User: One phenylalanine on my target, a DUF4440 domain-containing protein from Lactobacillaceae, is ringed by side chains from my starting nanobody. How do the two proteins meet?

Target: MATKINEEERVASVVRQQVKGMIDGDLNILYKVIAPEATFVHITGTTQSKNEWLKQIKMGRMHYFGSKEKLMQVVVNEDTAQVISRNELDARIYGFRNTWPLQSRTELKKNNNQWQITKSQASMY

Starting nanobody: EVQVVESGGGLVQPGGSLRLSCAASGFTSSFRDLLIAWYRQAPGNQHERVAIIVLDRNIAYRDSVKGRFTISRDNAKNTGYLQMNSLKSEDTAVYYCATAPLSSYYDPDGRPYWGQGTQVTVSS

Here is the predicted structure of the unmutated complex.
Amino acid sequence: MATKINEEERVASVVRQQVKGMIDGDLNILYKVIAPEATFVHITGTTQSKNEWLKQIKMGRMHYFGSKEKLMQVVVNEDTAQVISRNELDARIYGFRNTWPLQSRTELKKNNNQWQITKSQASMY
Amino acid sequence: EVQVVESGGGLVQPGGSLRLSCAASGFTSSFRDLLIAWYRQAPGNQHERVAIIVLDRNIAYRDSVKGRFTISRDNAKNTGYLQMNSLKSEDTAVYYCATAPLSSYYDPDGRPYWGQGTQVTVSS
Repeated sequence: MATKINEEERVASVVRQQVKGMIDGDLNILYKVIAPEATFVHITGTTQSKNEWLKQIKMGRMHYFGSKEKLMQVVVNEDTAQVISRNELDARIYGFRNTWPLQSRTELKKNNNQWQITKSQASMY
Repeated sequence: EVQVVESGGGLVQPGGSLRLSCAASGFTSSFRDLLIAWYRQAPGNQHERVAIIVLDRNIAYRDSVKGRFTISRDNAKNTGYLQMNSLKSEDTAVYYCATAPLSSYYDPDGRPYWGQGTQVTVSS
């Protein structure tokens, strides 16, 4: 009865952990919540693998200072999920330190009773 | 030699319209691979971002101009635009076009290229 609501909360928690891990540079949590086959599509349309995306964080190339969640919409379908999330991200991107209104479309799959991100596509809203 | 040149500013009554243009040249990247942003600065204030477009459809607006301003681009003419409708006195500022290659996304030392600015004055 409450299983679908519980799964939605678990999926949202994974997406929030990814955002927090990105802000904090916490590679341990990011490795855990991101599937090995995951791809990341940036607002430029450029696609990075999990390893290439994490490398940017490890090398300190992503200058994120904080975020404010504005939207979290979760849809769970058995062992897959899709999330539309919006965050006001305080970041230096393209040489501009600004608040960036970023929307992510995130796909997740459940493996061994753990939700992992398999795709994240960014746009501005 | 990179050049970014704004035009289209002027004096307009409240409720009026203006269209600003931003011509960019001298980049090694294709124009379509540049972001276009509009910033403004009123006397005594810091620069504030008004609108930004990345590629054809990744657009963001400052809340105070949403629904009144439209950012666009014509890649065949190497030109970005800011259509400004329903202008208010608080829109009075020097408007600057800023641009950068999309490849500079991760560059911690990256700097945008700025135009000289064009004055927009909305007076009753």

Expert: All structures and binding effects described here are computed predictions, not laboratory measurements. Numbering is sequential along each chain, with no antibody scheme. That residue is target Phe96, surrounded by binder Leu35, Tyr39, Ala98, Pro112 and Trp114. The binder's CDR3 loop also covers target Tyr94 and His42, while CDR2 lies over target Ile43, Trp100 and Met124. Each trial is compared with the reference, the best design so far.

User: Is the I59Y, Y105M variant predicted to bind more tightly than the starting design?

Expert: No, less tightly. CDR2 position 59 only grazes target Met124 and Tyr125 either way. In CDR3, Met105 keeps the backbone hydrogen bond to target Tyr94 but trades target Ile43 for His42, and binder Tyr106 stops resting against target Gln48. Losing the ring at 105 may matter, though the mutations are not separated.

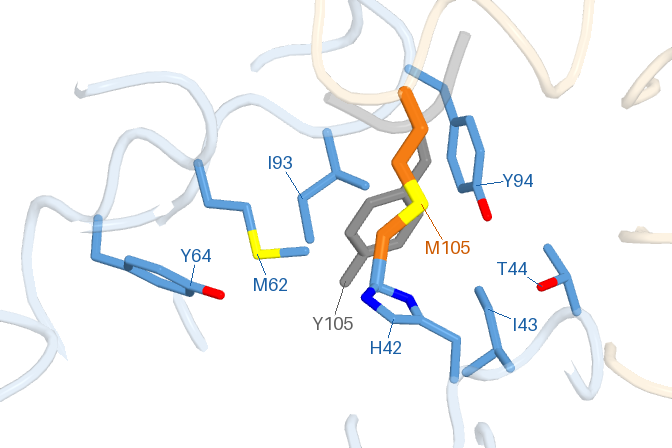
Y105M, with the old side chain gray, the new one orange and target residues, including Ile43 and Tyr94, blue. Here and below, any dashes link polar atoms that lie close in one sampled model; the text counts only contacts that most of the models share.

User: Does P112E make the binder stick better in the predictions?

Expert: No, it makes binding far worse. CDR3 Pro112 lies against target Gly95 and Phe96, and glutamate keeps only Phe96. Binder Tyr105 also loses its backbone bond to target Tyr94. Proline's rigidity probably supports the loop, and a charge may be unwelcome beside the aromatic ring.

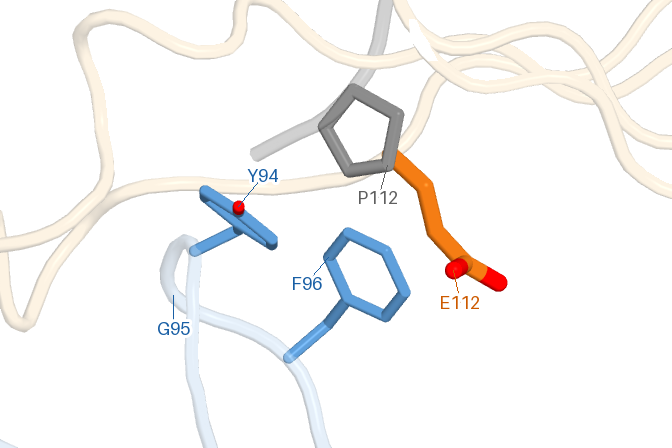
P112E beside target Tyr94, Gly95 and Phe96.

User: Is predicted binding worse or better with S104V?

Expert: Far worse. CDR3 Ser104 only brushes target Tyr94, yet the valine variant cannot be placed reliably. The contacts don't explain this, though a branched side chain might distort the loop.

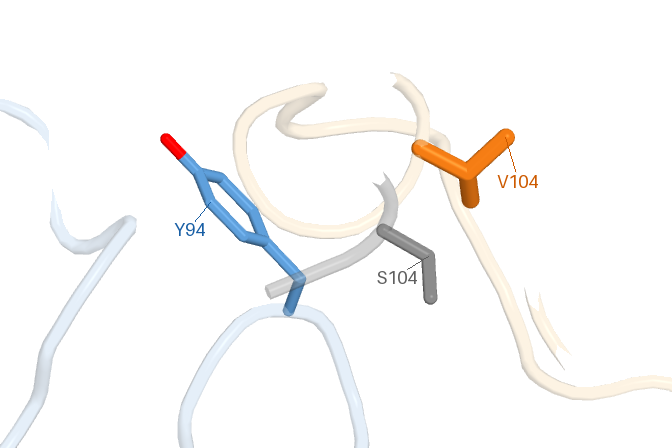
S104V near target Tyr94.

User: Is the G110A variant expected to bind more tightly than the reference?

Expert: Yes, more tightly, and it becomes the reference. The backbone of CDR3 Gly110 hydrogen-bonds to target Arg92, whereas alanine gives up that bond and skims target Tyr94 and Gly95. That hardly accounts for a gain, so perhaps alanine helps by restricting a flexible backbone.

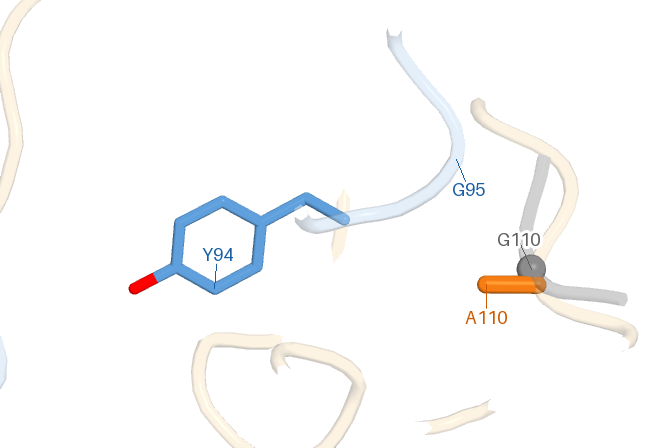
G110A beside target Tyr94 and Gly95.

User: Do A98M and P108L together improve modelled binding?

Expert: No, they make it far worse. In the reference's CDR3, Ala98 sits against target Phe96 and Pro108 grazes target His63. The variant has no trustworthy pose. Methionine could crowd the phenylalanine, or losing proline could loosen the loop.

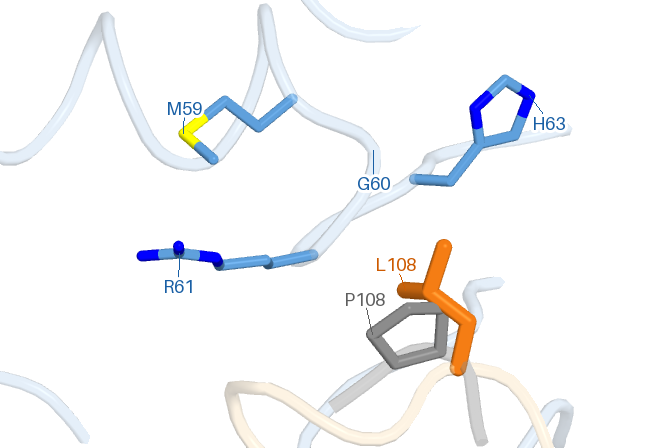
P108L near target Arg61 and His63.

User: Is computed binding worse or better with Y106F?

Expert: Neither; it is about the same, and the reference keeps tyrosine. Without its hydroxyl, this CDR3 residue loses a hydrogen bond to target His42 and contact with Arg61, but still lies against target His42, Gln56 and Met62. The ring seems to do the useful work.

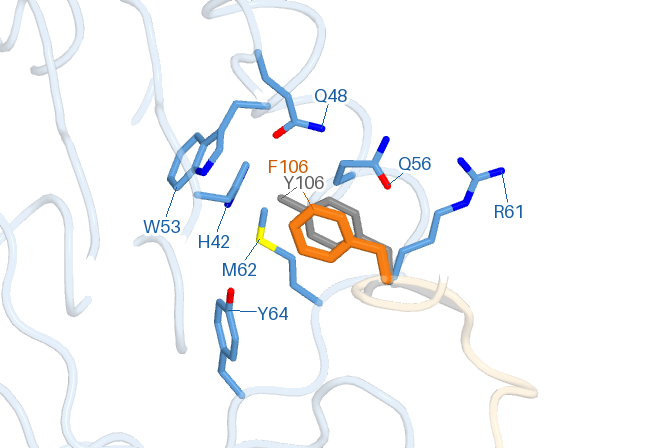
Y106F among target His42, Gln56, Arg61 and Met62.

User: Does L102K give a tighter predicted complex?

Expert: Yes, tighter, so it joins G110A in the reference. CDR3 Leu102 leans on target Tyr94, while lysine lies against target Thr44. Binder Val54 and Ala100 now reach Tyr94, and binder Leu35 reaches target Trp100. Lysine can pack with its long stem while leaving its charge in water, which may let the neighbours settle closer.

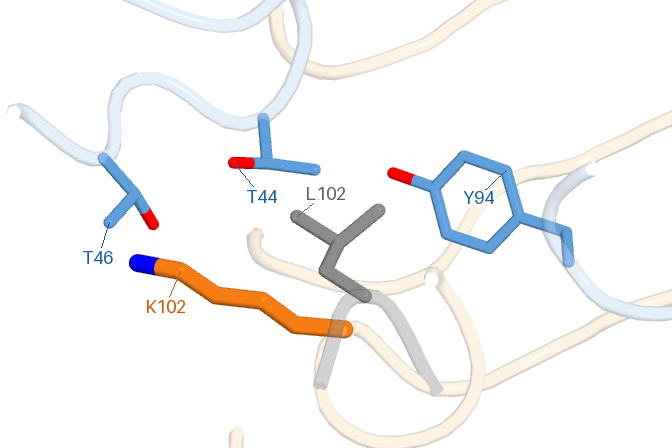
L102K near target Thr44, Thr46 and Tyr94.

User: Is I52R with P108L expected to make the binder stick better?

Expert: No, binding is predicted to be far worse. CDR2 Ile52 rests on target Trp100 and Met124, and binder Pro108 lightly touches target His63 and Arg92. No dependable arrangement emerges for the variant. Arginine seems ill suited to that hydrophobic patch, but P108L is shared with the earlier large loss, so neither can be singled out.

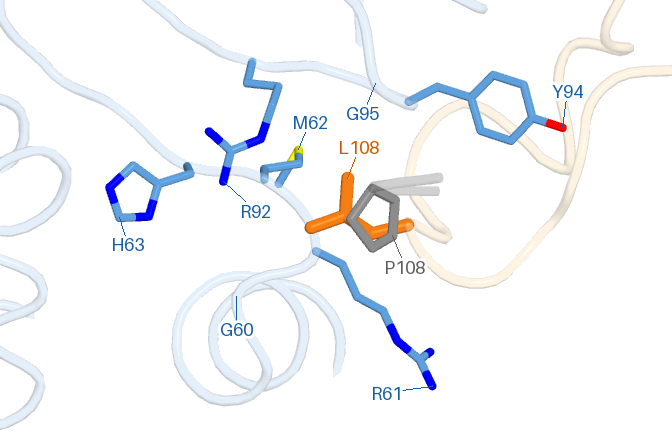
P108L near target His63 and Arg92.

User: Is modelled binding worse or better with N58K and Y105W?

Expert: Far worse. CDR2 Asn58 hydrogen-bonds to the backbone of target Ile43 and Met124, while lysine finds no lasting contact. Binder Trp105 gains a hydrogen bond to target His42 but loses the backbone bond to Tyr94. Framework hydrogen bonds also rearrange, and binder Arg57 picks up target Met124. The new contacts apparently cannot replace the old, and either mutation could be responsible.

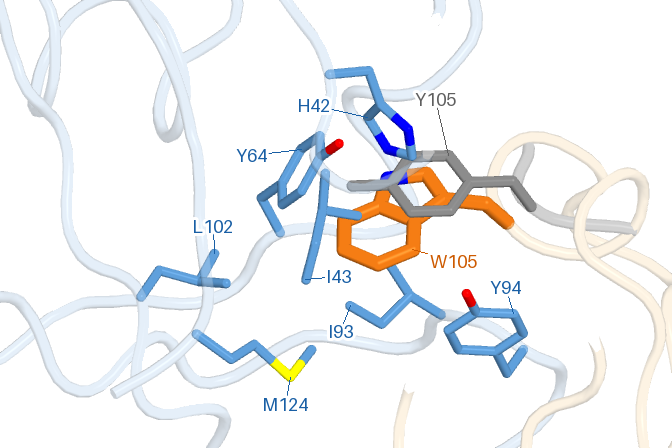
Y105W among target His42, Ile43, Tyr94 and Met124.

User: Is the L35F, A110G variant predicted to bind more tightly than the reference?

Expert: No, less tightly. At CDR1 position 35, phenylalanine meets target Tyr94, Phe96 and Trp100, just as leucine does. Binder Gly110 regains its backbone bond to target Arg92. Undoing the helpful G110A plausibly contributes, leaving the larger ring's own effect uncertain.

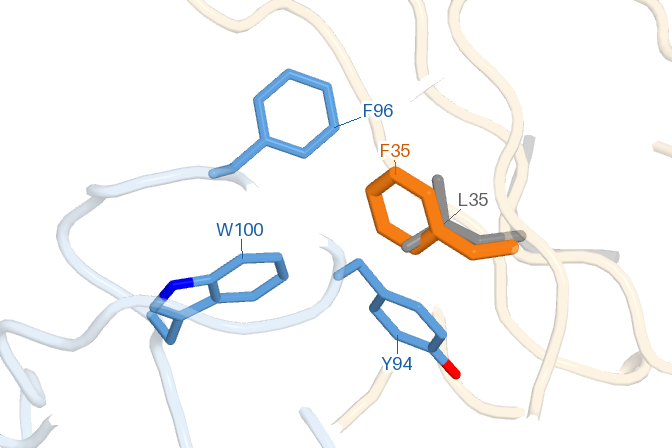
L35F beside target Tyr94, Phe96 and Trp100.

User: Does Y105F improve computed binding?

Expert: No, binding stays roughly where it is, and so does the reference. Both rings contact target His42, Ile43, Thr44, Ile93 and Tyr94, and the backbone bond to Tyr94 survives. The hydroxyl looks dispensable.

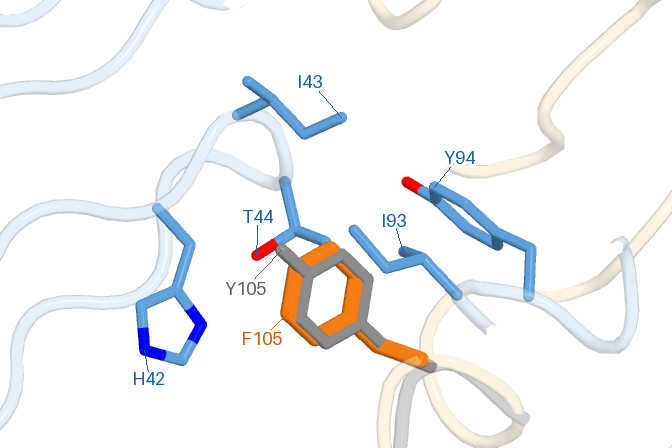
Y105F among target His42, Ile43, Thr44, Ile93 and Tyr94.

User: Is predicted binding worse or better with P112L?

Expert: Worse. Leucine keeps proline's contact with target Phe96 but loses Gly95. Binder Leu35 and Tyr39 both come off Phe96, and Leu35 also leaves target Trp100. Since charged and hydrophobic replacements both lose ground, proline's compact, rigid shape is probably what counts.

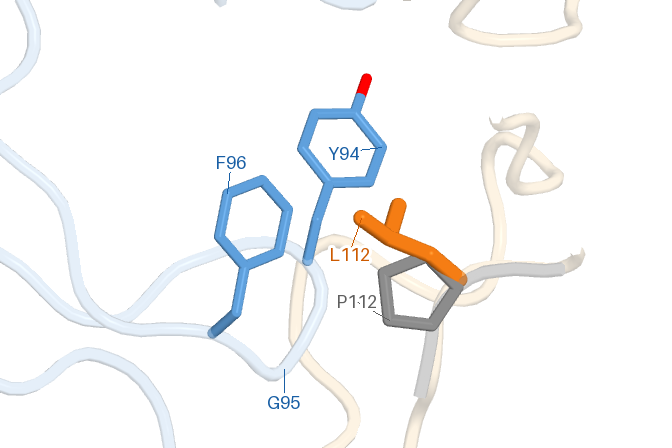
P112L beside target Gly95 and Phe96.

User: Is a variant with V54F and S104R expected to hold the target more tightly?

Expert: No, far less tightly. CDR2 Val54 nestles among target Ile43, Tyr94 and Met124, and binder Ser104 lies against Tyr94 in this reference. The variant's placement is too uncertain to read contacts from. Both replacements are much larger, so crowding at either position is plausible.

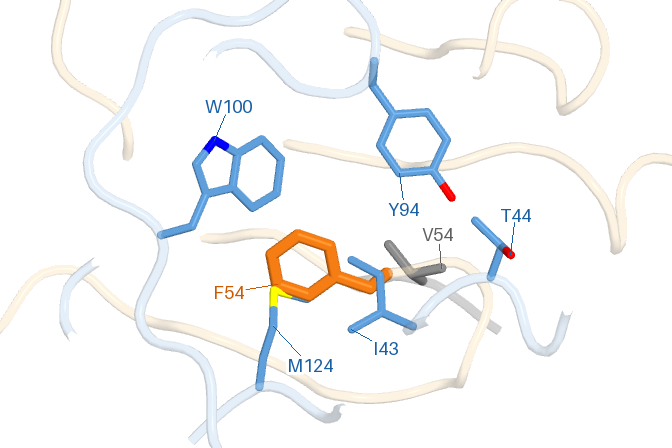
V54F, with the variant laid onto the earlier design's pose, near target Ile43, Tyr94 and Met124.

User: Do L35A and Y106F make the binder stick better in the predictions?

Expert: Yes, they improve binding, and both enter the reference. Binder Ala35 keeps target Tyr94 but gives up Phe96 and Trp100, while binder Ala37 now meets Phe96. Binder Phe106 loses hydrogen bonds to target His42 and Gln48 but retains most of the ring's packing. Y106F alone is about neutral in an earlier background, which hints that the smaller residue at 35 helps, perhaps by letting CDR1 approach more closely.

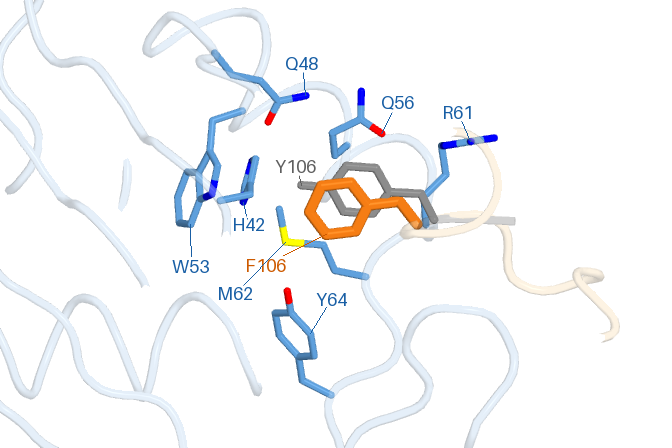
Y106F among target His42, Gln48, Gln56 and Met62.

User: Is modelled binding worse or better with A35L and A110G?

Expert: Worse. Binder Leu35 recovers target Phe96 and Trp100, and Gly110 bonds to target Arg92 again. However, binder Ala37 comes away from Phe96, and binder Pro108 from target His63. This fits a preference for alanine at both positions, without showing how much each contributes.

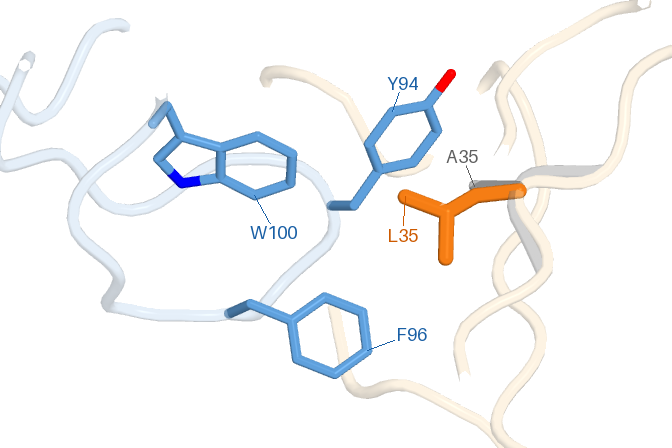
A35L beside target Tyr94, Phe96 and Trp100.

User: Is the N58L variant predicted to bind more tightly than the reference?

Expert: No, far less tightly. Leucine resembles asparagine in size but lacks the amide that bonds to the backbone of target Ile43 and Met124, and it makes no stable contact. Framework Tyr39 and Arg49 also lose their respective hydrogen bonds to target Asn98 and Thr99, though Arg49 gains one to Asn98. With lysine also failing to engage here, Asn58 looks like an anchor for CDR2.

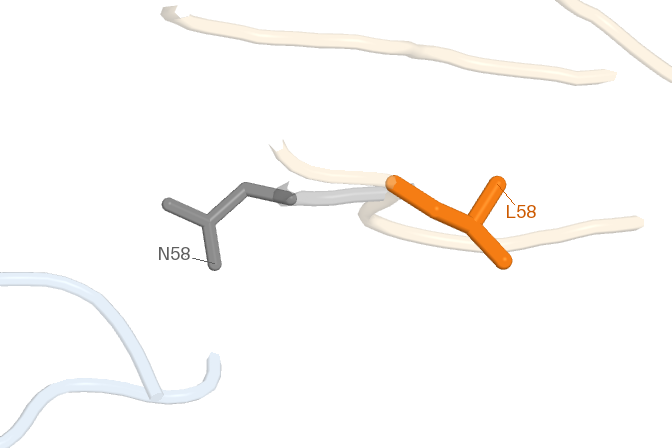
N58L, with the old binder laid onto the new pose and no target residue close enough to draw.

User: Which design is best overall?

Expert: The one carrying L35A, L102K, Y106F and G110A. It is predicted to bind far better than the start, with a confidently modelled interface.

Final nanobody: EVQVVESGGGLVQPGGSLRLSCAASGFTSSFRDLAIAWYRQAPGNQHERVAIIVLDRNIAYRDSVKGRFTISRDNAKNTGYLQMNSLKSEDTAVYYCATAPKSSYFDPDARPYWGQGTQVTVSS

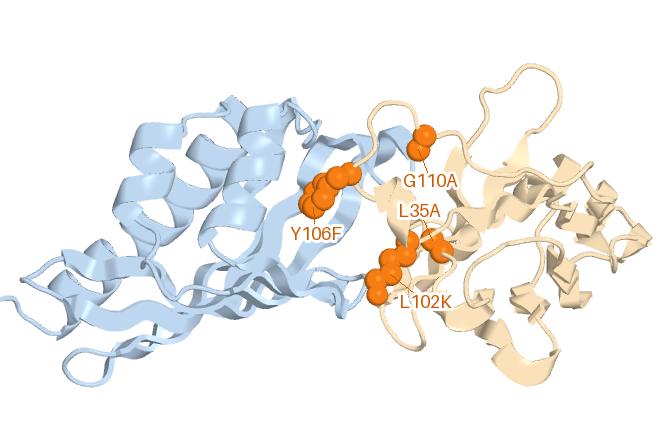
The final complex, with the target pale blue, the binder pale orange and side chains that differ from the start as orange spheres.

User: What does this target want from a binder?

Expert: The predictions favor a close, largely nonpolar fit around target Tyr94, Gly95 and Phe96. On the binder, that means alanines at 35, 37 and 98, the rings of Tyr39 and Trp114, and proline at 112. Binder Ile52 and Val54 cover the hydrophobic patch around target Met124, although neither is varied alone. Near target His42, binder positions 105 and 106 each accept tyrosine or phenylalanine. Lysine is preferred to leucine at 102, and alanine to glycine at 110.

The favored polar contacts mostly reach the target's backbone, from the Asn58 amide, from Arg49 and from the main chain of Tyr105. Binder Tyr39 adds a bond to target Asn98.

The predictions argue against replacing binder Asn58 or Pro112 and against valine at 104. Evidence from paired mutations also cautions against bulky residues at 54, 98 and 104, arginine at 52, methionine or tryptophan at 105, and leucine at 108. Extra contacts are not a goal in themselves, since some improved designs give up hydrogen bonds.